Researcher: The target is Peptidase S1 from Halomonas: MVAIQGKQGRHAWMGALVGAGLMLVGVSGAQANDLNWQATPTYGSVSLSSGFMPDPHQVSLSAGGSTQVTSSLGSGCAGYVHGGAPDVDLYYDAGSLPLHIYVESQTDTTLVINAPDGRWYCNDDAIGLDPMVSFPKAQSGMYNIWVGVWGSSDLRSATLNFTEITPR

The starting nanobody, numbered sequentially, is: EVKLVESGGGLVQPGGSLRLSCAASGSIVKFFVMGWYRQTPGKQRDLVADIFNSGTINYGDSVKGRFTISRDNTKNTVYLQMNSLKPEDTAVYYCYGVSDDNDPYWGQGTQVTVSS

Predicted complex (target, then binder):
């Protein structure tokens, strides 16, 4: 007697897939760019309240990494970043002033920000200009910030700036 | 050593309520901000609410009017009252706090499930 030949095919698709289907909701590792916003930021956290001094507040860092960011994340998103952790987390207590976040470097850098609303705000300035993201009506909360390098995974020196004064 | 411990998560029917609590052990730490984020697998993180030591309160757009954050500074505890819960509120809710010394703290997360 061939054991379970008819039983072996019974409900194999239905039972296994239905149970595993809901656990497929747990495919949390399928994020498009693998940017880990919960990790401890490589260059630390900054807590600023509106009217902060000094303005700009500056953080020196090495831009870049091995994770390529593309426009699938958001408009203007580009460059190579360290996807395993943000470069800097900003905890901002906003007032009525705008918040500008920009990068100064001798190389072509990119800026990738996850704002408190969960949206991605990016600027690549691909022709060698310093990238800036502006929040005219900045929300209070956590900003996860990655500073990337355009065109290569090499690490490059940069200064990340936070300002409430329109940059020149 | 400071740890954030969440409580109050669970399963609730649509239209129901839950109250989350998050307490900081080692009560020496002063927090610049305490609050809650949530995430569903495969989706962007979502600010639920936070409250700054200034008294500033910030709510995510999807929870405004339904959720209320409050803080008890004497217990180093933040509370989230969640009313009129919807299936789209189903997520892991993470407590967080950032100390006055810029040290971030995250809880392990508590599951909230809104389902019949």

Modeller: Nothing here is measured; every structure and every effect on binding is a computed prediction.

Researcher: The first trial is p.Val33Ser in CDR1, where the valine just grazes the target's Tyr91. What happens to complex formation?

Modeller: It is predicted to be strongly disfavoured, so the starting design remains the template. Serine makes no lasting target contact. Losing so faint a touch hardly explains the drop; perhaps valine also supports the loop.

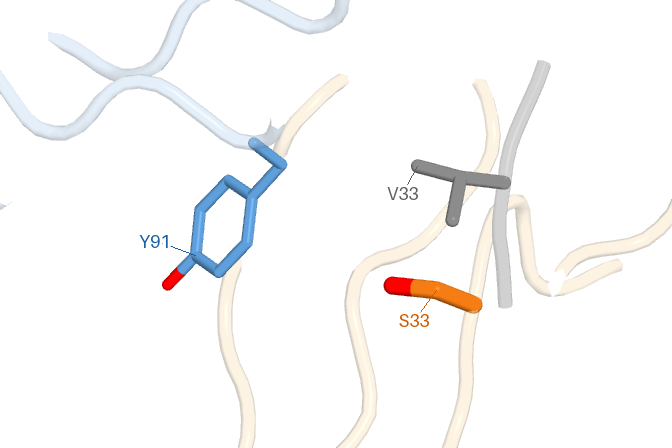
The p.Val33Ser edit beside target Tyr91, with the old side chain gray, the new one orange and target residues blue. Dashes in these pictures mark polar contacts in a single prediction; the description keeps to bonds found in a majority of the models.

Researcher: In CDR3, Asn102 rests against target Ser45 and hydrogen-bonds to Ser47, including its backbone. Does p.Asn102Leu tighten or loosen binding?

Modeller: Loosens it, going by the prediction. Leucine meets target Ser45 and Tyr91, and the binder repositions. Its side chain cannot hydrogen-bond, which probably costs more than the added contact returns.

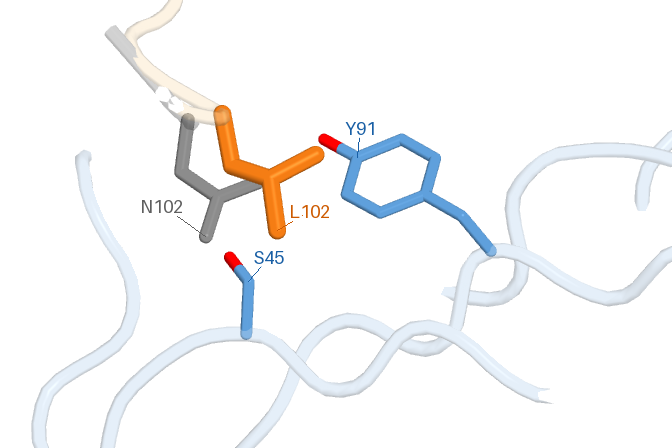
The p.Asn102Leu edit near target Ser45 and Tyr91, with the old binder overlaid on the new pose.

Researcher: Phe32 in CDR1 lies against target Ser47 and Tyr91. Rate p.Phe32Leu: helps, hurts or neutral?

Modeller: It is predicted to hurt badly. Leucine only brushes Ser47, and the binder moves. A branched chain seems a poor substitute for the broad, flat ring.

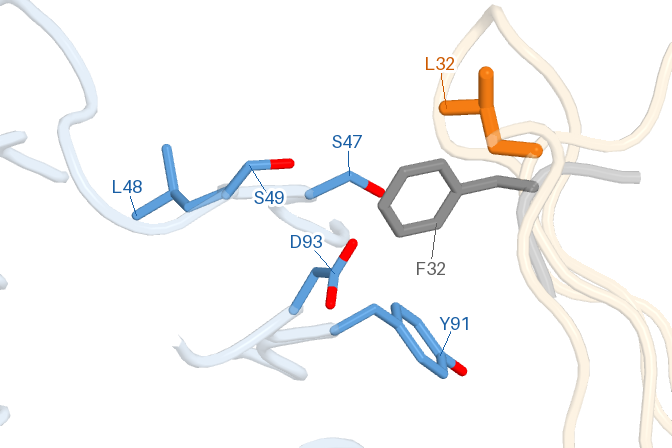
The p.Phe32Leu edit near target Ser47 and Tyr91.

Researcher: Should I expect p.Phe32His, putting a different ring against those residues, to boost binding?

Modeller: No, expect a decline. Histidine hydrogen-bonds to target Ser47 but loses Tyr91. It fares better than leucine, suggesting that a flat ring has value, though this one is smaller and more polar than phenylalanine.

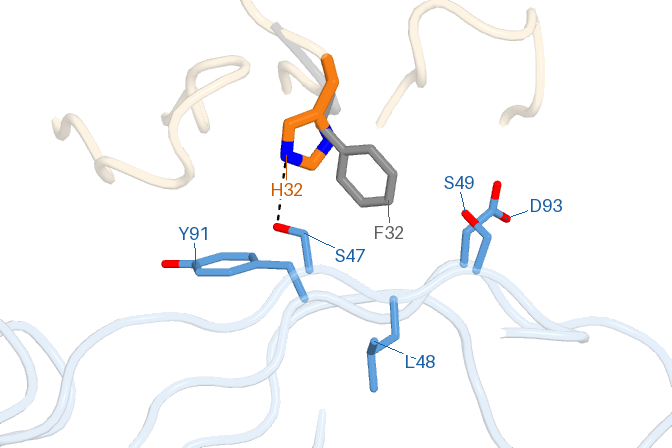
The p.Phe32His edit near target Ser47 and Tyr91.

Researcher: Asp50 in CDR2 scarcely reaches target Gly141. Is p.Asp50Glu predicted to improve on the template?

Modeller: Yes, an improvement, and it becomes the template. Glutamate hydrogen-bonds to the Gly141 backbone, probably because its extra methylene spans the gap. The binder's Gln44 also gains contact with target Gly118 and Trp120, although its Ser54 and Thr56 lose their bonds to target Asp93.

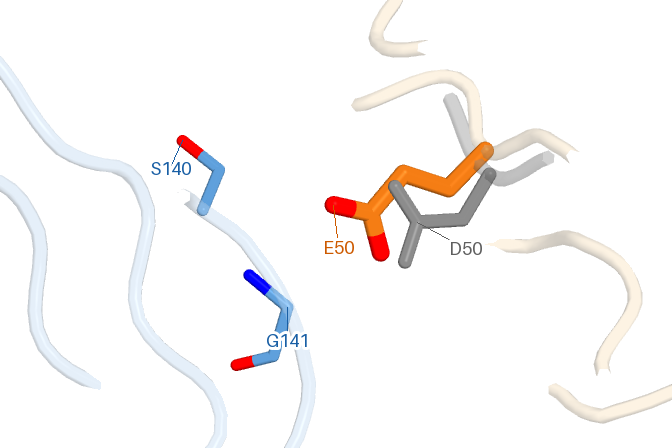
The p.Asp50Glu edit beside target Ser140 and Gly141.

Researcher: Binder Asn102 now touches target Val46 and hydrogen-bonds to the Ser45 backbone and to Ser47. Does p.Asn102Asp improve, impair or maintain binding?

Modeller: It is predicted to improve it, and joins Glu50 in the template. Aspartate keeps just the bonds to Ser47 and its backbone. A charged carboxylate may accept these more strongly than an amide does.

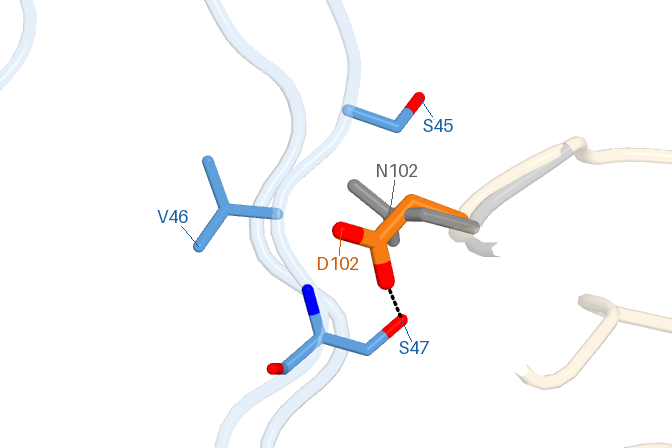
The p.Asn102Asp edit beside target Ser45, Val46 and Ser47.

Researcher: With Asp102 bonded to target Ser47, what does p.Asp102Leu do to complex formation?

Modeller: It is predicted to be heavily disfavoured. Leucine sits against Ser47 with no hydrogen bonds. Both leucine trials suggest that this spot needs a polar partner.

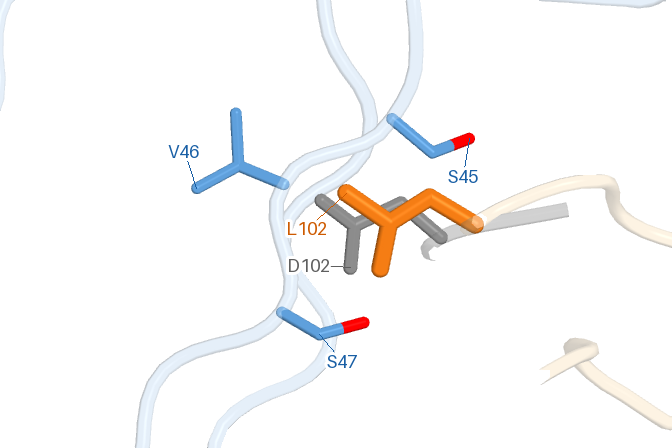
The p.Asp102Leu edit beside target Ser45, Val46 and Ser47.

Researcher: Binder Glu50 bonds to the backbone of target Gly141. Is binding tighter or looser with the reversion p.Glu50Asp?

Modeller: Looser, as modelled, so glutamate stays. Aspartate falls short of bonding to Gly141, and restoring the bond from binder Thr56 to target Asp93 doesn't compensate. Reach again appears to matter.

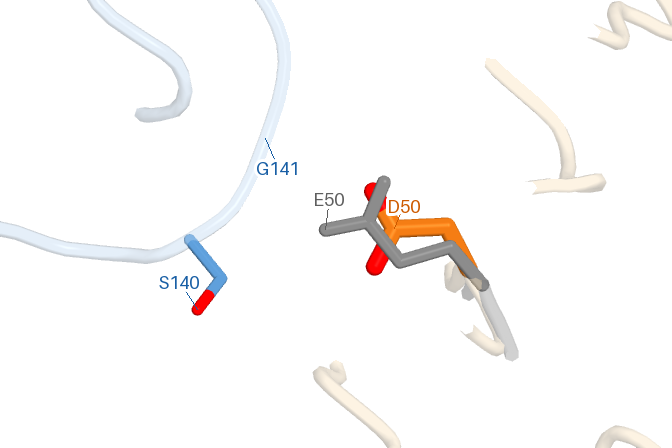
The p.Glu50Asp edit beside target Ser140 and Gly141.

Researcher: Tyr96, at the start of CDR3, leans on target Tyr91. How does p.Tyr96Thr rate?

Modeller: It hurts greatly in the prediction. Threonine has no stable contact, and the binder's Arg45 loses its packing against target Asn114 and Met142. The large ring probably fills space that a short side chain leaves empty.

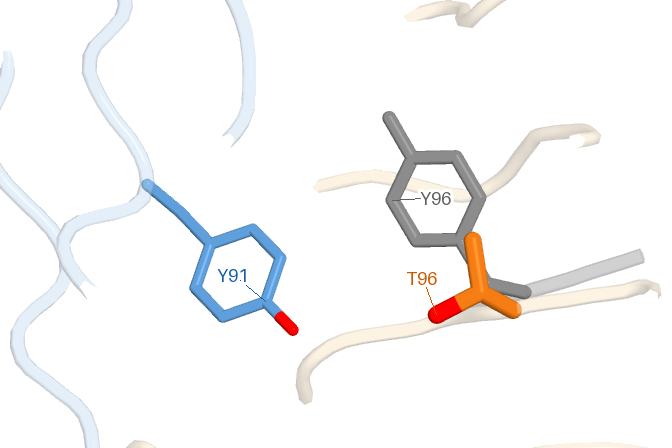
The p.Tyr96Thr edit beside target Tyr91.

Researcher: Val98 in CDR3 also meets target Tyr91. Is a boost likely from p.Val98Thr?

Modeller: No, expect a steep decline. Threonine still touches Tyr91, but the binder shifts and its Gln39 lets go of target Trp37. The shapes are nearly identical, so a hydroxyl may be unwelcome where a methyl sat.

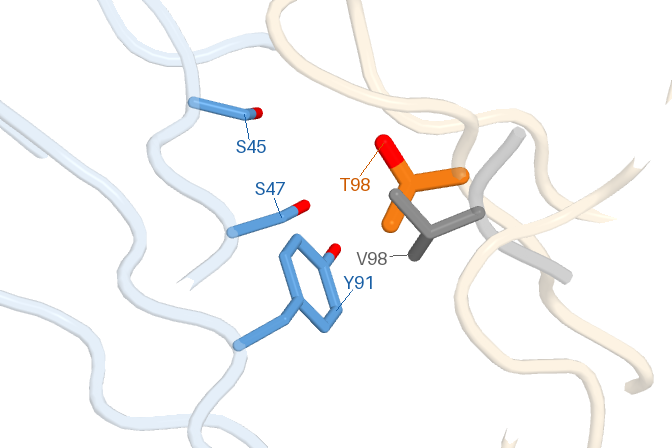
The p.Val98Thr edit near target Ser45, Ser47 and Tyr91.

Researcher: Would p.Glu50Gln, replacing the carboxylate bonded to target Gly141, beat the template?

Modeller: No, they are predicted to be roughly equal, and Glu50 is kept. Glutamine bonds to the backbone of target Ser140 instead, while binder Asn58 loses its own bond there. Length and hydrogen bonding seem to count for more than charge.

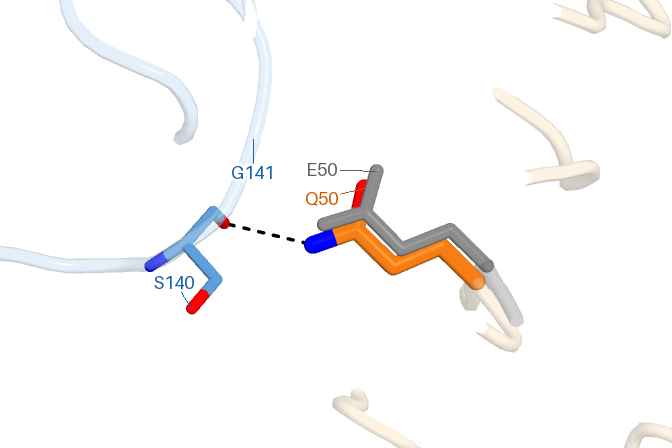
The p.Glu50Gln edit beside target Ser140 and Gly141.

Researcher: Back at the valine against target Tyr91, what is your estimate for p.Val98Leu?

Modeller: It likely impairs predicted binding. Leucine reaches target Ser47 as well as Tyr91, but the binder settles differently, losing contacts from Gln39 to target Trp37 and from Gln44 to target Trp120. The added bulk may lever it out of place.

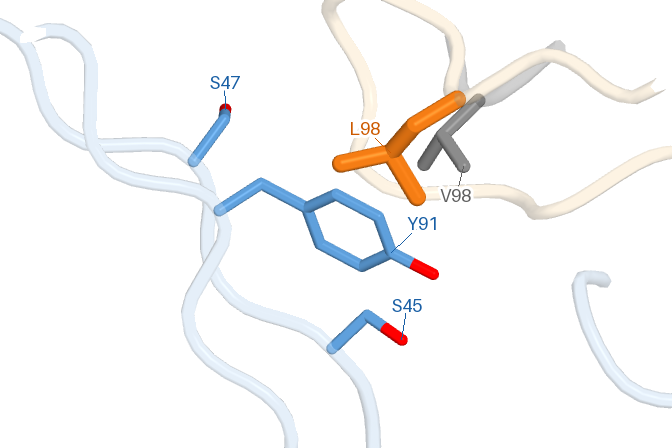
The p.Val98Leu edit near target Ser45, Ser47 and Tyr91, with the old binder overlaid on the new pose.

Researcher: In this template, binder Phe32 rests on target Ser47. How does p.Phe32Leu affect complex formation here?

Modeller: It is again predicted to be strongly disfavoured. Leucine hardly meets Ser47, and framework contacts with target Trp37, Trp120 and Asn114 slip. Hydrophobicity alone apparently cannot replace the ring.

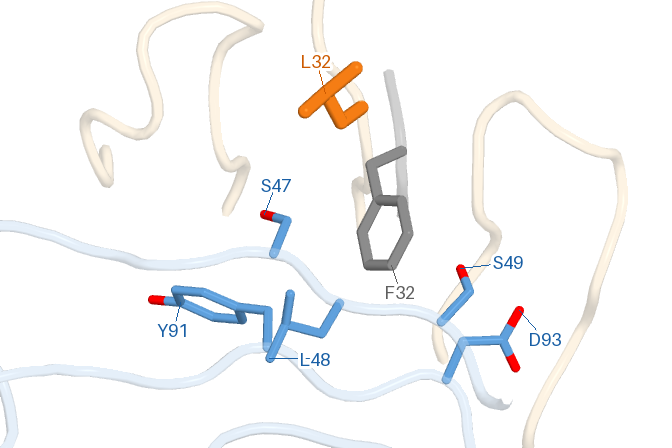
The p.Phe32Leu edit on the Glu50/Asp102 template, near target Ser47 and Tyr91.

Researcher: And p.Phe32Lys, at the same contact with target Ser47: tighter or looser?

Modeller: Much looser, by the look of the model. Lysine still lies along Ser47, but binder Arg45 loses its hold on target Met142. A flexible, charged chain may brace the interface less well than a rigid ring.

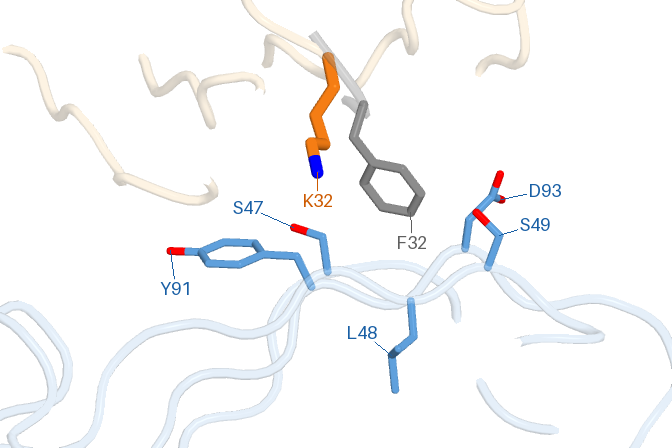
The p.Phe32Lys edit near target Ser47 and Tyr91.

Researcher: Does p.Val98Ile help or hurt where the valine meets target Tyr91?

Modeller: It is predicted to hurt severely. Isoleucine keeps that contact, but the binder is displaced and its Gln44 leaves target Gly118 and Trp120. All three replacements move the binder, suggesting a tight requirement for a small, nonpolar residue.

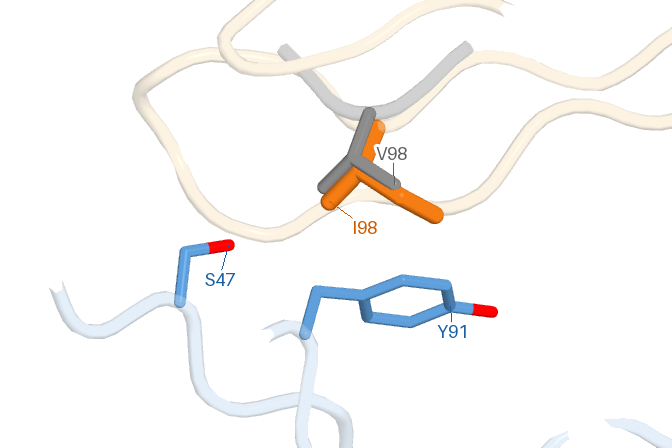
The p.Val98Ile edit near target Ser47 and Tyr91.

Researcher: Asn58 in CDR2 touches target Ser140 and bonds to its backbone. Should p.Asn58Arg boost binding?

Modeller: No, expect a large decline. Arginine contacts Ser140 and bonds to target Gln139, but the backbone bond goes, as does the one between binder Leu47 and target Pro116. Arginine may be too long to sit as asparagine does.

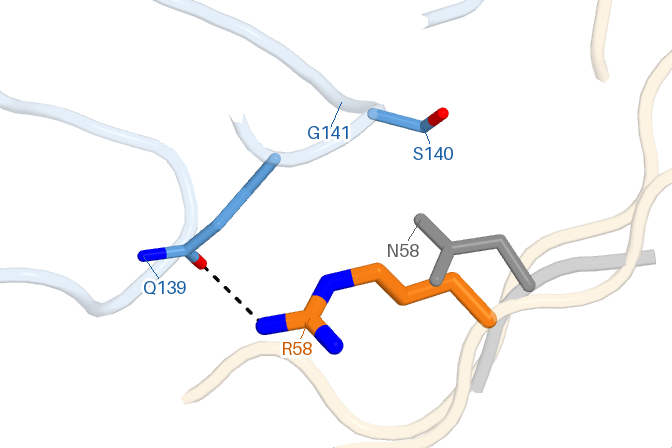
The p.Asn58Arg edit beside target Gln139, Ser140 and Gly141.

Researcher: Pro104 in CDR3 contacts target Ser45 and Tyr91. Is p.Pro104Ala a step up from the template?

Modeller: Yes, a predicted improvement, and it is carried forward. Alanine keeps only Tyr91, but the binder gains hydrogen bonds from Trp106 to target Tyr91 and from Tyr94 to target Gln38. Removing proline's constraint may let the loop and its neighbours settle better.

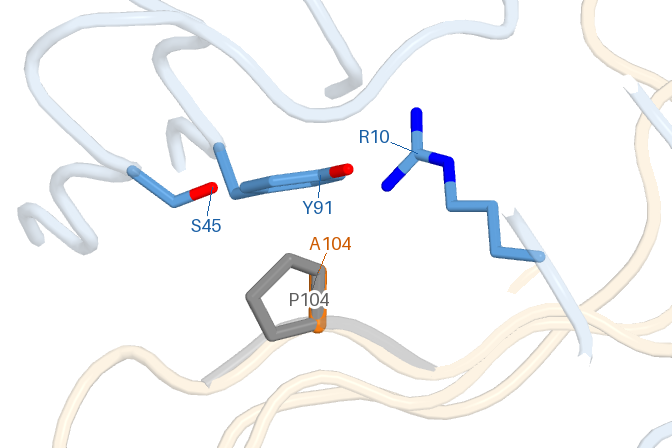
The p.Pro104Ala edit near target Ser45 and Tyr91, with the old binder overlaid on the new pose.

Researcher: Binder Phe32 now touches both target Ser47 and Tyr91. Estimate the effect of p.Phe32Lys on this template.

Modeller: Binding is predicted to be greatly impaired. Lysine hydrogen-bonds to Ser47 but loses Tyr91, and binder Glu50 loses its bond to target Gly141. As with histidine, a polar bond seems not to repay the lost packing.

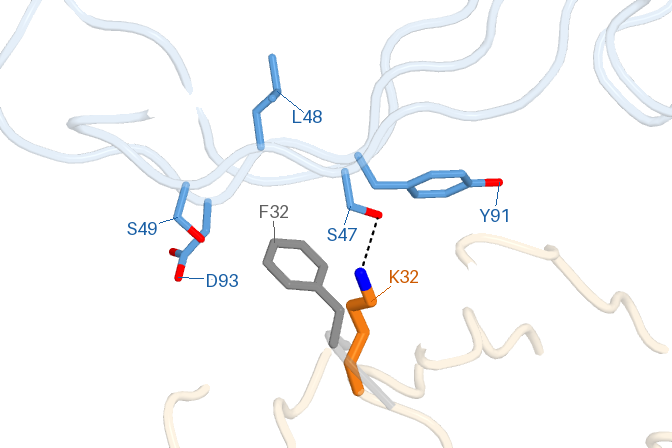
The p.Phe32Lys edit on the Ala104 template, near target Ser47 and Tyr91.

Researcher: Which design comes out best overall?

Modeller: The one carrying p.Asp50Glu/p.Asn102Asp/p.Pro104Ala. It is predicted to bind far better than the start, with a confidently modelled interface: EVKLVESGGGLVQPGGSLRLSCAASGSIVKFFVMGWYRQTPGKQRDLVAEIFNSGTINYGDSVKGRFTISRDNTKNTVYLQMNSLKPEDTAVYYCYGVSDDDDAYWGQGTQVTVSS

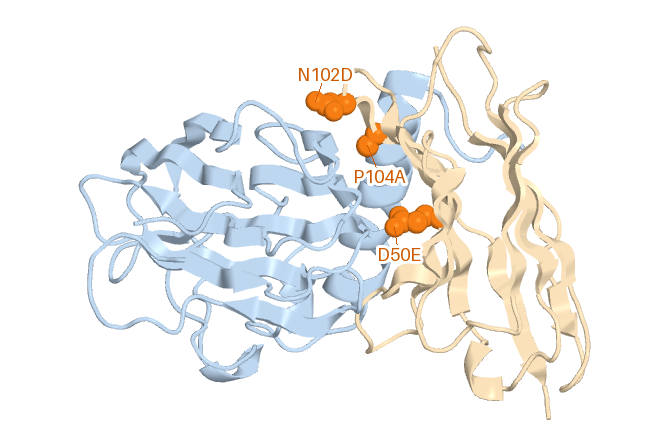
The final complex, with the target pale blue, the binder pale orange and the side chains that differ from the start as orange spheres.

Researcher: What does this target want from a binder?

Modeller: Around target Tyr91 and Ser47, the predictions favour closely fitted packing: aromatic rings at binder positions 32 and 96, valine at 98, and alanine over proline at 104. Valine is also preferred to serine at 33.

They favour hydrogen bonds to the target's backbone too, from aspartate at 102 to Ser47, asparagine at 58 to Ser140, and a side chain long enough at 50, either glutamate to Gly141 or glutamine to Ser140. The framework's Gln39, Arg45 and Trp106 contact target Trp37, and Arg45 bonds to target Asn114, Met142 and Asn144, though these framework positions are untested.

The predictions argue against giving up the rings, adding bulk or polarity at 98, shortening 50, or placing leucine at 102 or arginine at 58.